Nanobody substitutions against an L7Ae/L30e/S12e/gadd45 family protein from Clostridiaceae

The target is a ribosomal protein L7Ae/L30e/S12e/gadd45 family member from Clostridiaceae.

Target sequence: MVEKLPSSRIVGAKQTIKAIKASKVEVVYIAENADQKVIKPIVDCCKEQGVEVITIPTMQKLGLLCNIDVGAATACIIKE

Starting nanobody, numbered sequentially from its first residue: EVQLVESGGGLVQAGGSLRLSCAASGFISRVSITYWYRQAPGKEREWVAAITRGGGTKYADSVKGRFTISRDNSKNTVYLQMNSLKPEDTAVYYCNVEQFFPYGYYDSYWGQGTQVTVSS

Predicted starting complex, target first:
Amino acid sequence: MVEKLPSSRIVGAKQTIKAIKASKVEVVYIAENADQKVIKPIVDCCKEQGVEVITIPTMQKLGLLCNIDVGAATACIIKE
Amino acid sequence: EVQLVESGGGLVQAGGSLRLSCAASGFISRVSITYWYRQAPGKEREWVAAITRGGGTKYADSVKGRFTISRDNSKNTVYLQMNSLKPEDTAVYYCNVEQFFPYGYYDSYWGQGTQVTVSS
């Protein structure tokens, strides 16, 4: 069975926080080398809402995982 | 634990093609990136290409347009199609998988490599 990667992912800090507060998020990804002003509100929101956070070493690797040509500071996967 | 086995290397004339395979065992449902690296004698190991489980790809400038990375999830195998080969592509090619976990942990696994030799 081929593992399905959800096509409905959200990239960007503002959109990720919005989705977390709406209880729509299965998991959040953050880039360890991203600006902490961007990351801290997301991590705090995840802690409050009980959302799992997976840390990726760099924005470049997270961008690759999101299939975009630029780096990403954060992304999330929406509940099905 | 993940084990990686590369295959498909060999001797080929310049301008020729080879397809490398990286077969993985023990890998499961993790956020991961699979890489190809290569190392020529006396040189540092260099990155060649990367692919994610979702099919996102990236290439080193030296191989863009000539190499294509792909995956077959049903076989848990990643491929590197190498076309228009040049003598400077001669190297041992290594497969590398990174898996990412909560709290900043990750695992990295390497295969033993497969030799590619391109003669002029």
């Amino acid at each position: 069975m081929v593992e399905k990667l959800p096509s409905s992912r959200i990239v960007g800090a503002k959109q990720t926080i919005k989705a977390i507060k709406a209880s729509k998020v299965e998991v959040v990804y953050i880039a360890e080398n991203a600006d902490q002003k961007v990351i801290k509100p997301i991590v705090d929101c995840c802690k409050e809402q009980g959302v799992e956070v997976i840390t990726i070493p760099t924005m470049q690797k997270l961008g690759l995982l999101c299939n975009i040509d630029v780096g990403a500071a954060t992304a999330c996967i929406i509940k099905e | 634990e993940v084990q990686l086995v590369e295959s498909g290397g060999g001797l080929v004339q310049a301008g020729g093609s080879l397809r490398l395979s990286c077969a993985a065992s023990g890998f499961i449902s993790r956020v991961s990136i699979t890489y190809w690296y290569r190392q020529a004698p006396g040189k540092e190991r260099e990155w060649v290409a990367a692919i994610t489980r979702g099919g996102g790809t990236k290439y080193a400038d030296s191989v863009k347009g000539r190499f294509t990375i792909s995956r077959d999830n049903s076989k848990n195998t990643v491929y590197l199609q190498m076309n228009s080969l040049k003598p400077e592509d001669t190297a041992v090619y290594y497969c590398n998988v990174e898996q990412f976990f909560p709290y900043g942990y990750y695992d990295s696994y390497w295969g033993q490599g497969t030799q590619v030799t391109v003669s002029s």

All structures and all binding outcomes described here are computed predictions; none has been measured.

The first mutant carries one CDR3 substitution, P102L, in the starting design. It is neither superior nor inferior by the score, so the baseline stays as it is. P102 packs against target E52 and I54, whereas L102 keeps only the E52 contact. The loss of the I54 contact without a penalty suggests that this contact contributes little by itself.

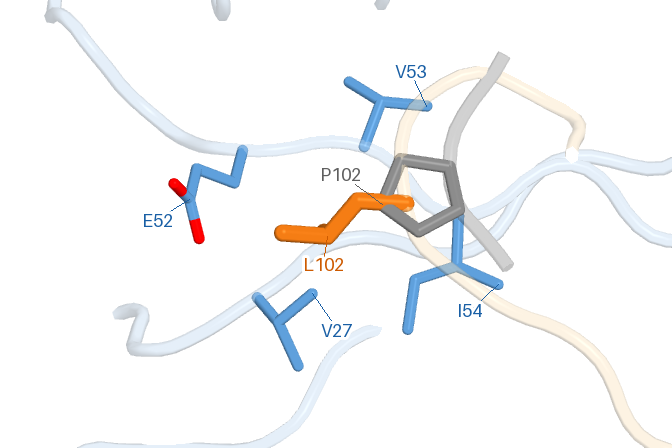
Close-up of P102L with target residues V27, E52, V53 and I54 (old side chain gray, new one orange, target residues blue). Only one of the repeated predictions is pictured each time, with dashes for its possible hydrogen bonds; the text follows the consensus of the predictions, so the two can differ.

The next mutant combines T52V and T57K in CDR2 with F100Q in CDR3. It is a poorer predicted binder than the baseline, which is kept. In the baseline, T52 packs on target L64 and L65, T57 only grazes L64, and F100 packs on I56, P57 and L65. The mutant's interface is not modelled with confidence, so its new contacts are unknown. Placing polar Q100 among those largely hydrophobic residues is a plausible cost, but the three substitutions are not separated.

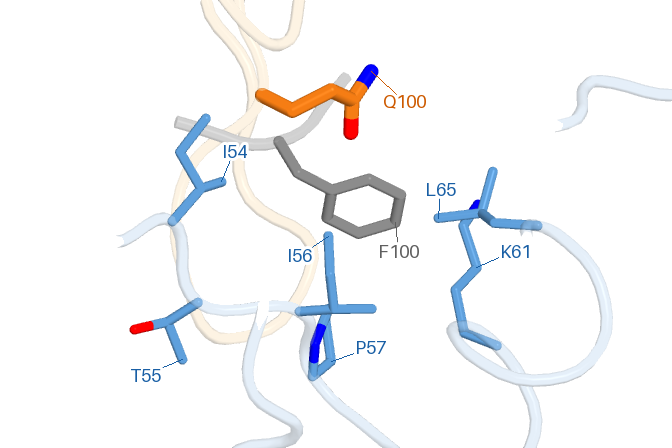
Close-up of F100Q with target residues I54, T55, I56, P57, K61 and L65.

Two CDR3 substitutions follow together, E98R and Y103Q. Predicted affinity decreases, and the baseline is unchanged. E98 forms a salt bridge with target K61, and Y103 has a marginal contact with target V53. No reliable placement is available for either new side chain. R98 would put a positive charge where the baseline pairs a negative one with K61, which probably hurts, although Y103Q may share the blame.

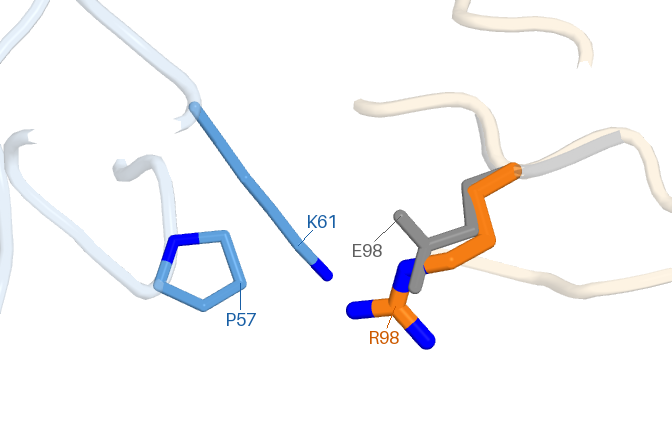
Close-up of E98R, laid onto the earlier design's pose, with target residues P57 and K61.

Y35R, in CDR1, is tested alone. This mutant is less likely to bind, by the model, and is not carried forward. Y35 sits at the edge of target K61, touching it only lightly. The model does not settle on a trustworthy position for R35, but like charges repel, and a second positive group near K61 is a likely reason for the drop.

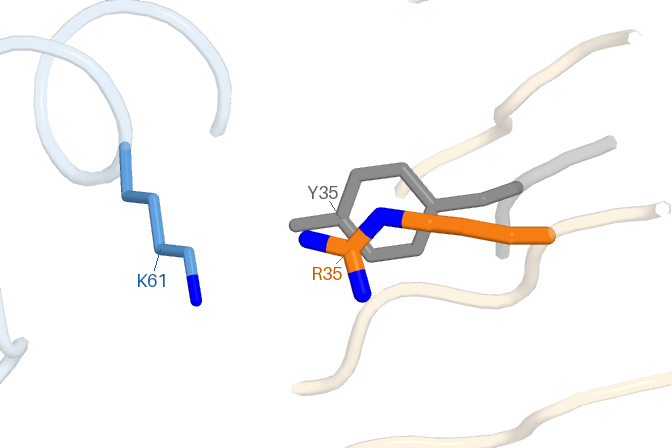
Close-up of Y35R with target residue K61.

R53S changes a CDR2 residue. By the score it is level with the baseline, which therefore remains in place. R53 packs on target E3 and forms a salt bridge with it; the shorter, uncharged S53 makes only slight contact with E3 and L65. Losing the charge pair at no visible cost suggests that it adds little to the predicted binding.

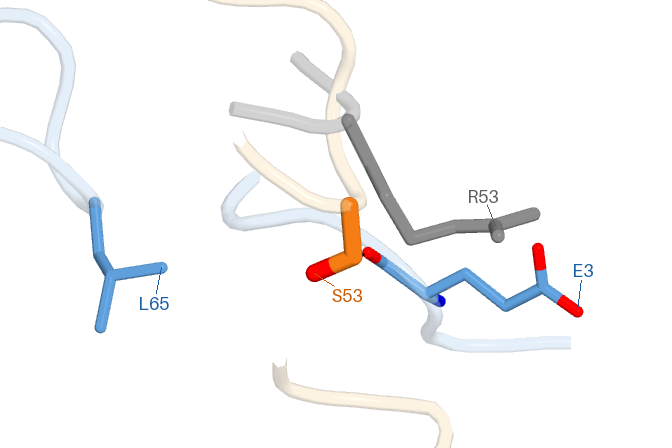
Close-up of R53S with target residues E3 and L65.

The following mutant joins S29R in CDR1 to K58R in CDR2. It is superior by the score and becomes the new baseline. S29 has no steady target contact, and R29 only brushes target I54. K58 lightly touches L64, while R58 packs on L64 and its side chain hydrogen-bonds to the backbone of target I68. The added contacts at position 58 are the more visible change, but the pair is not tested apart.

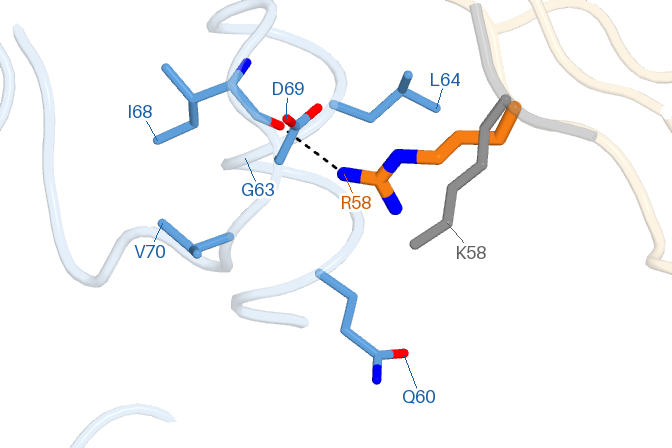
Close-up of K58R with target residues Q60, G63, L64, I68, D69 and V70.

S32Y places a large aromatic residue in CDR1. The mutant is a poorer predicted binder, and the baseline stands. S32 makes only a glancing contact with target L65. The pose of Y32 is too uncertain to read contacts from; the much greater bulk may not fit here.

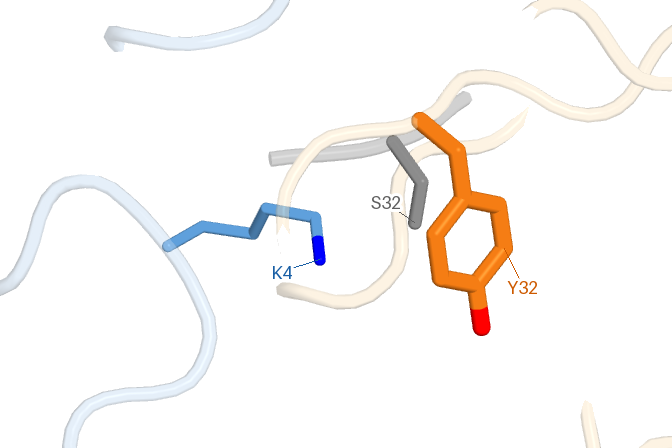
Close-up of S32Y with target residue K4.

I33W also enlarges a CDR1 side chain. Predicted affinity falls sharply, and the substitution is dropped. I33 packs on target K61, L64 and L65, at the center of a mostly hydrophobic patch. W33 is hydrophobic too, yet the model finds no dependable arrangement for it, so size rather than polarity is the likelier problem.

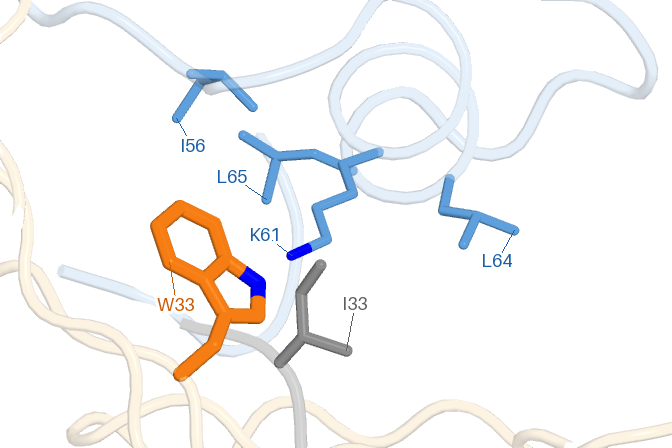
Close-up of I33W with target residues I56, K61, L64 and L65.

Three substitutions come next: R53V in CDR2, with F100V and Y103G in CDR3. Together they make the mutant far inferior by the score, and none is retained. In the current baseline, R53 barely reaches target E3, F100 packs on I56, P57 and L65, and Y103 skims target V53. The replacements have no confidently modelled contacts. V100 and G103 both remove aromatic bulk, a possible cause, but this mutant alone cannot assign the loss.

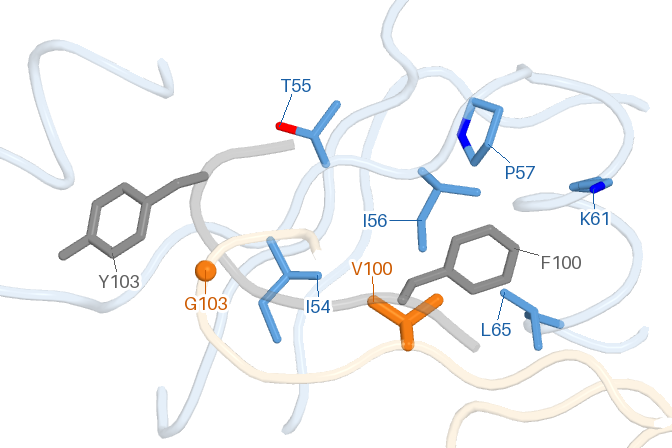
Close-up of F100V and Y103G with target residues I54, T55, I56, P57, K61 and L65.

Another triple mutant brings together G56N in CDR2 and E98K and F101A in CDR3. It is much less likely to bind, by the model, leaving the baseline as before. G56 lies close to target L64 and N67, E98 holds its salt bridge with K61, and F101 lightly meets I54 and T55. The new contacts cannot be read reliably. K98 would set like charge against K61, which may contribute, but the other two changes remain possible causes.

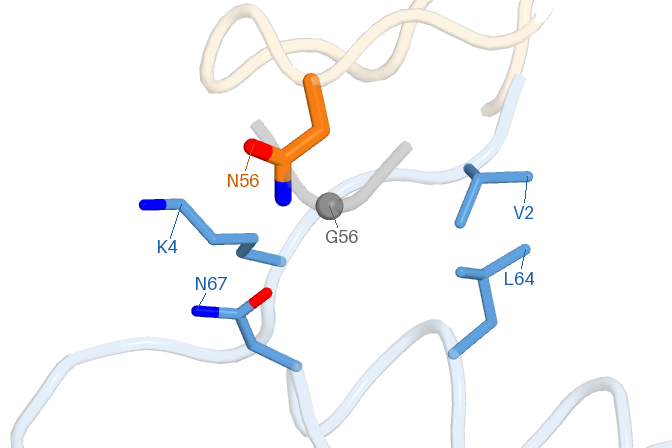
Close-up of G56N with target residues V2, K4, L64 and N67.

R53V now appears as a single substitution. Predicted affinity increases greatly, and V53 enters the baseline. R53 has only a marginal contact with target E3, whereas V53 packs on target V2 and L5. Nearby, the backbone of binder G26 now hydrogen-bonds to that of target M1, and F27 packs on M1 and E3. A small hydrophobic side chain plausibly suits V2 and L5 better than a charged one. Since R53V is favorable alone, the earlier triple mutant's loss more likely comes from F100V, Y103G or both.

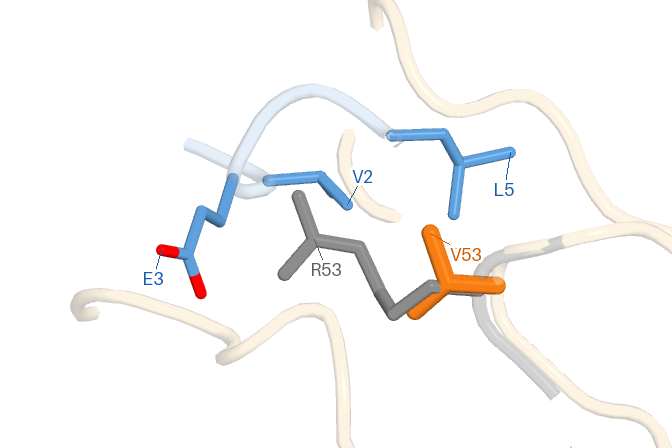
Close-up of R53V with target residues V2, E3 and L5.

I28Y in CDR1 is paired with E98L in CDR3. The result is a far poorer predicted binder, so the baseline persists. I28 packs on target V2, and its backbone hydrogen-bonds to the backbones of M1 and E3; E98 pairs with K61. The mutant has no well-defined predicted interface. L98 cannot form the salt bridge, a likely cost, but the contribution of I28Y is not isolated.

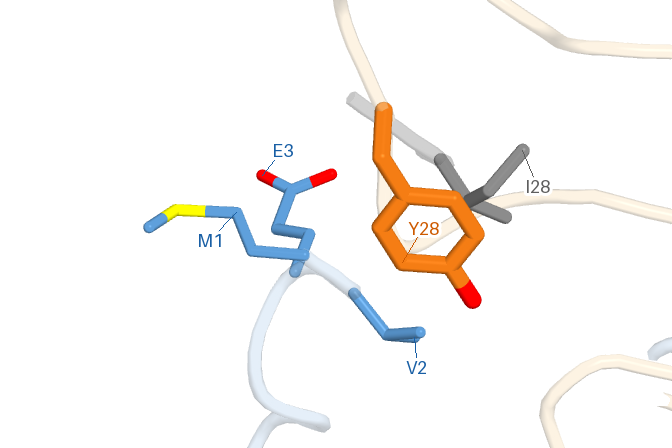
Close-up of I28Y, laid onto the earlier design's pose, with target residues M1, V2 and E3.

R30S in CDR1, G56A in CDR2 and F100Y in CDR3 are combined next. This mutant is superior by the score, and all three substitutions join the baseline. R30 packs on target E3 and P6 and forms salt bridges with E3 and E26. S30 gives up those charge pairs, keeps the backbone hydrogen bond to E3, adds another hydrogen bond to E3, and packs on E3 and L5. A56 packs on N67, which G56 only approaches. Y100 preserves the packing of F100 on I56, P57 and L65, while binder Y106 gains packing on P57. The contacts do not show which substitution drives the gain.

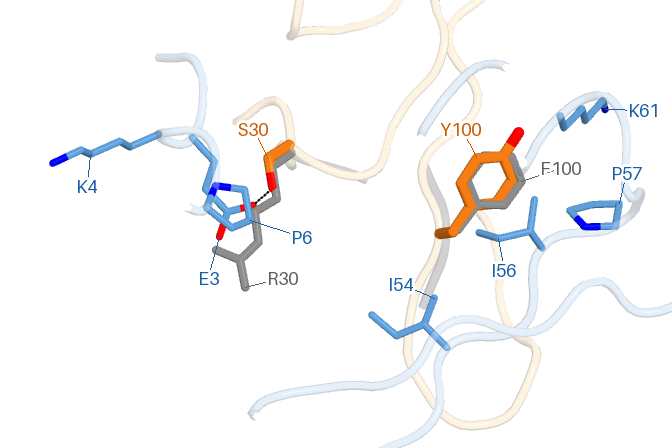
Close-up of R30S and F100Y with target residues E3, K4, P6, I54, I56, P57 and K61.

S30G removes the side chain just introduced. The mutant is far inferior by the score, and S30 is kept. S30's hydrogen bonds to target E3 and its packing on E3 and L5 give way to a faint contact between G30 and V2. The G26 hydrogen bond to M1 and F27's packing on M1 and E3 also vanish, although V31 packs on L65. Glycine has no side chain to hold E3, which probably weakens this whole edge.

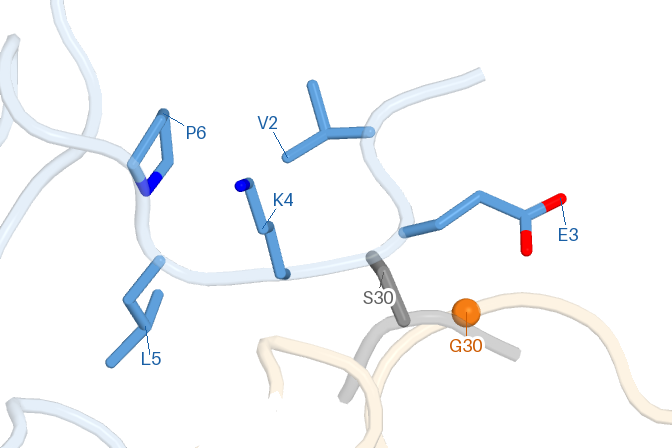
Close-up of S30G with target residues V2, E3, K4, L5 and P6.

F27K and Y35K add two positive charges in CDR1. Predicted affinity drops steeply, and the baseline is untouched. F27 packs on target M1 and E3, but K27 just reaches M1. At position 35, the light tyrosine contact with K61 becomes a close approach of like charges. That repulsion is a likely contributor, in line with Y35R, though the loss of F27 may matter as well.

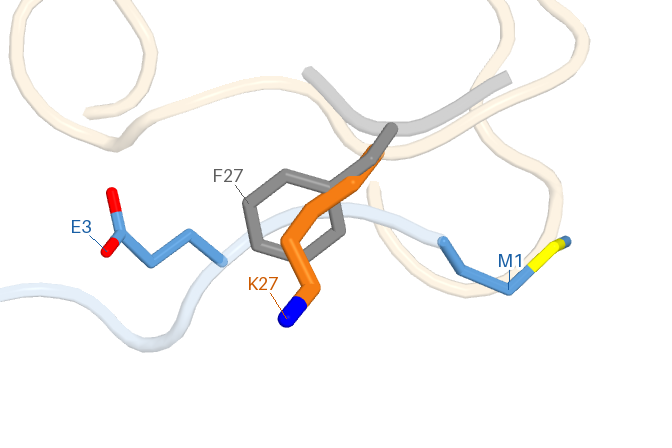
Close-up of F27K with target residues M1 and E3.

F27I and S30M are then made together in CDR1. The mutant is far less likely to bind, by the model, and neither change is adopted. I27 has no steady target contact where F27 packs on M1 and E3. M30 merely brushes P6, losing S30's hydrogen bonds to E3 and its packing on E3 and L5. The backbone hydrogen bonds from G26 and I28 to M1 and E3 disappear too. M30 lacks the hydroxyl of serine, a plausible part of the loss, but the two effects are not separated.

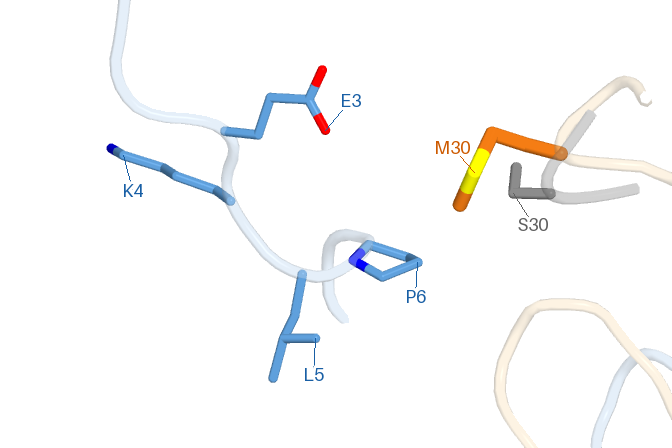
Close-up of S30M with target residues E3, K4, L5 and P6.

V53G strips the CDR2 side chain back to glycine. It is a far poorer predicted binder, and V53 stays. V53's packing on target V2 and L5 shrinks to a slight touch on L5, and the backbone hydrogen bonds of G26 and I28 with M1 and E3 are lost. R58 gains a salt bridge with D69, and Y103 a backbone hydrogen bond with target V53, yet these do not compensate. The missing hydrophobic side chain is the simplest explanation.

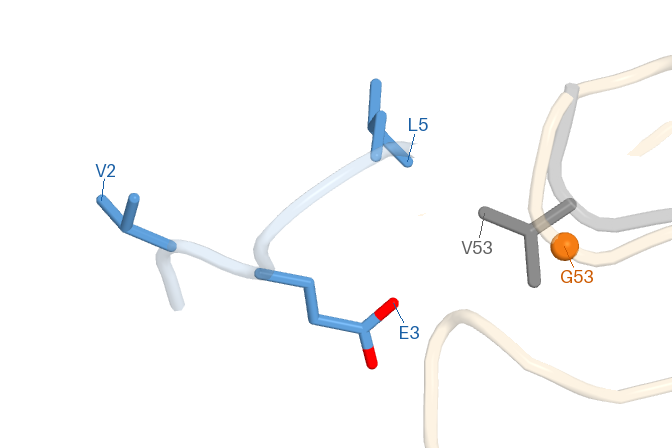
Close-up of V53G with target residues V2, E3 and L5.

The best design overall is therefore the R30S, G56A and F100Y mutant, which also carries S29R, K58R and R53V. It is far superior to the starting design by the score, and its predicted interface is confident.

Final nanobody sequence: EVQLVESGGGLVQAGGSLRLSCAASGFIRSVSITYWYRQAPGKEREWVAAITVGGATRYADSVKGRFTISRDNSKNTVYLQMNSLKPEDTAVYYCNVEQYFPYGYYDSYWGQGTQVTVSS

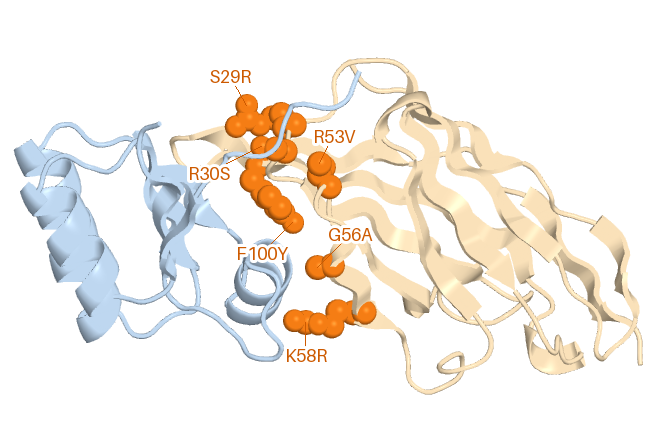
The whole final complex, with the target pale blue, the binder pale orange, and the side chains that differ from the start as orange spheres.

For this target, the predictions favor a binder that engages two neighboring regions. At the target's first residues, M1 to L5, position 53 wants a small hydrophobic side chain: valine is strongly preferred to arginine and glycine, and serine only matches arginine. Position 30 wants serine rather than glycine; methionine also fares badly, but only alongside F27I. Keeping F27 and I28 looks prudent, although their replacements are tested only in combinations.

Around K61, L64 and L65, the predictions favor isoleucine at 33 and a small residue at 32, and disfavor the bulkier tryptophan and tyrosine tried there. Positive charge near K61 is best avoided, most clearly at position 35. A negative residue at 98 fits the same logic, but every replacement there arrives with other changes. An aromatic at 100 suits I56, P57 and L65, with the same caution. Arginine at 58 and alanine at 56 belong to favorable combinations without individual proof, while position 102 accepts proline or leucine about equally.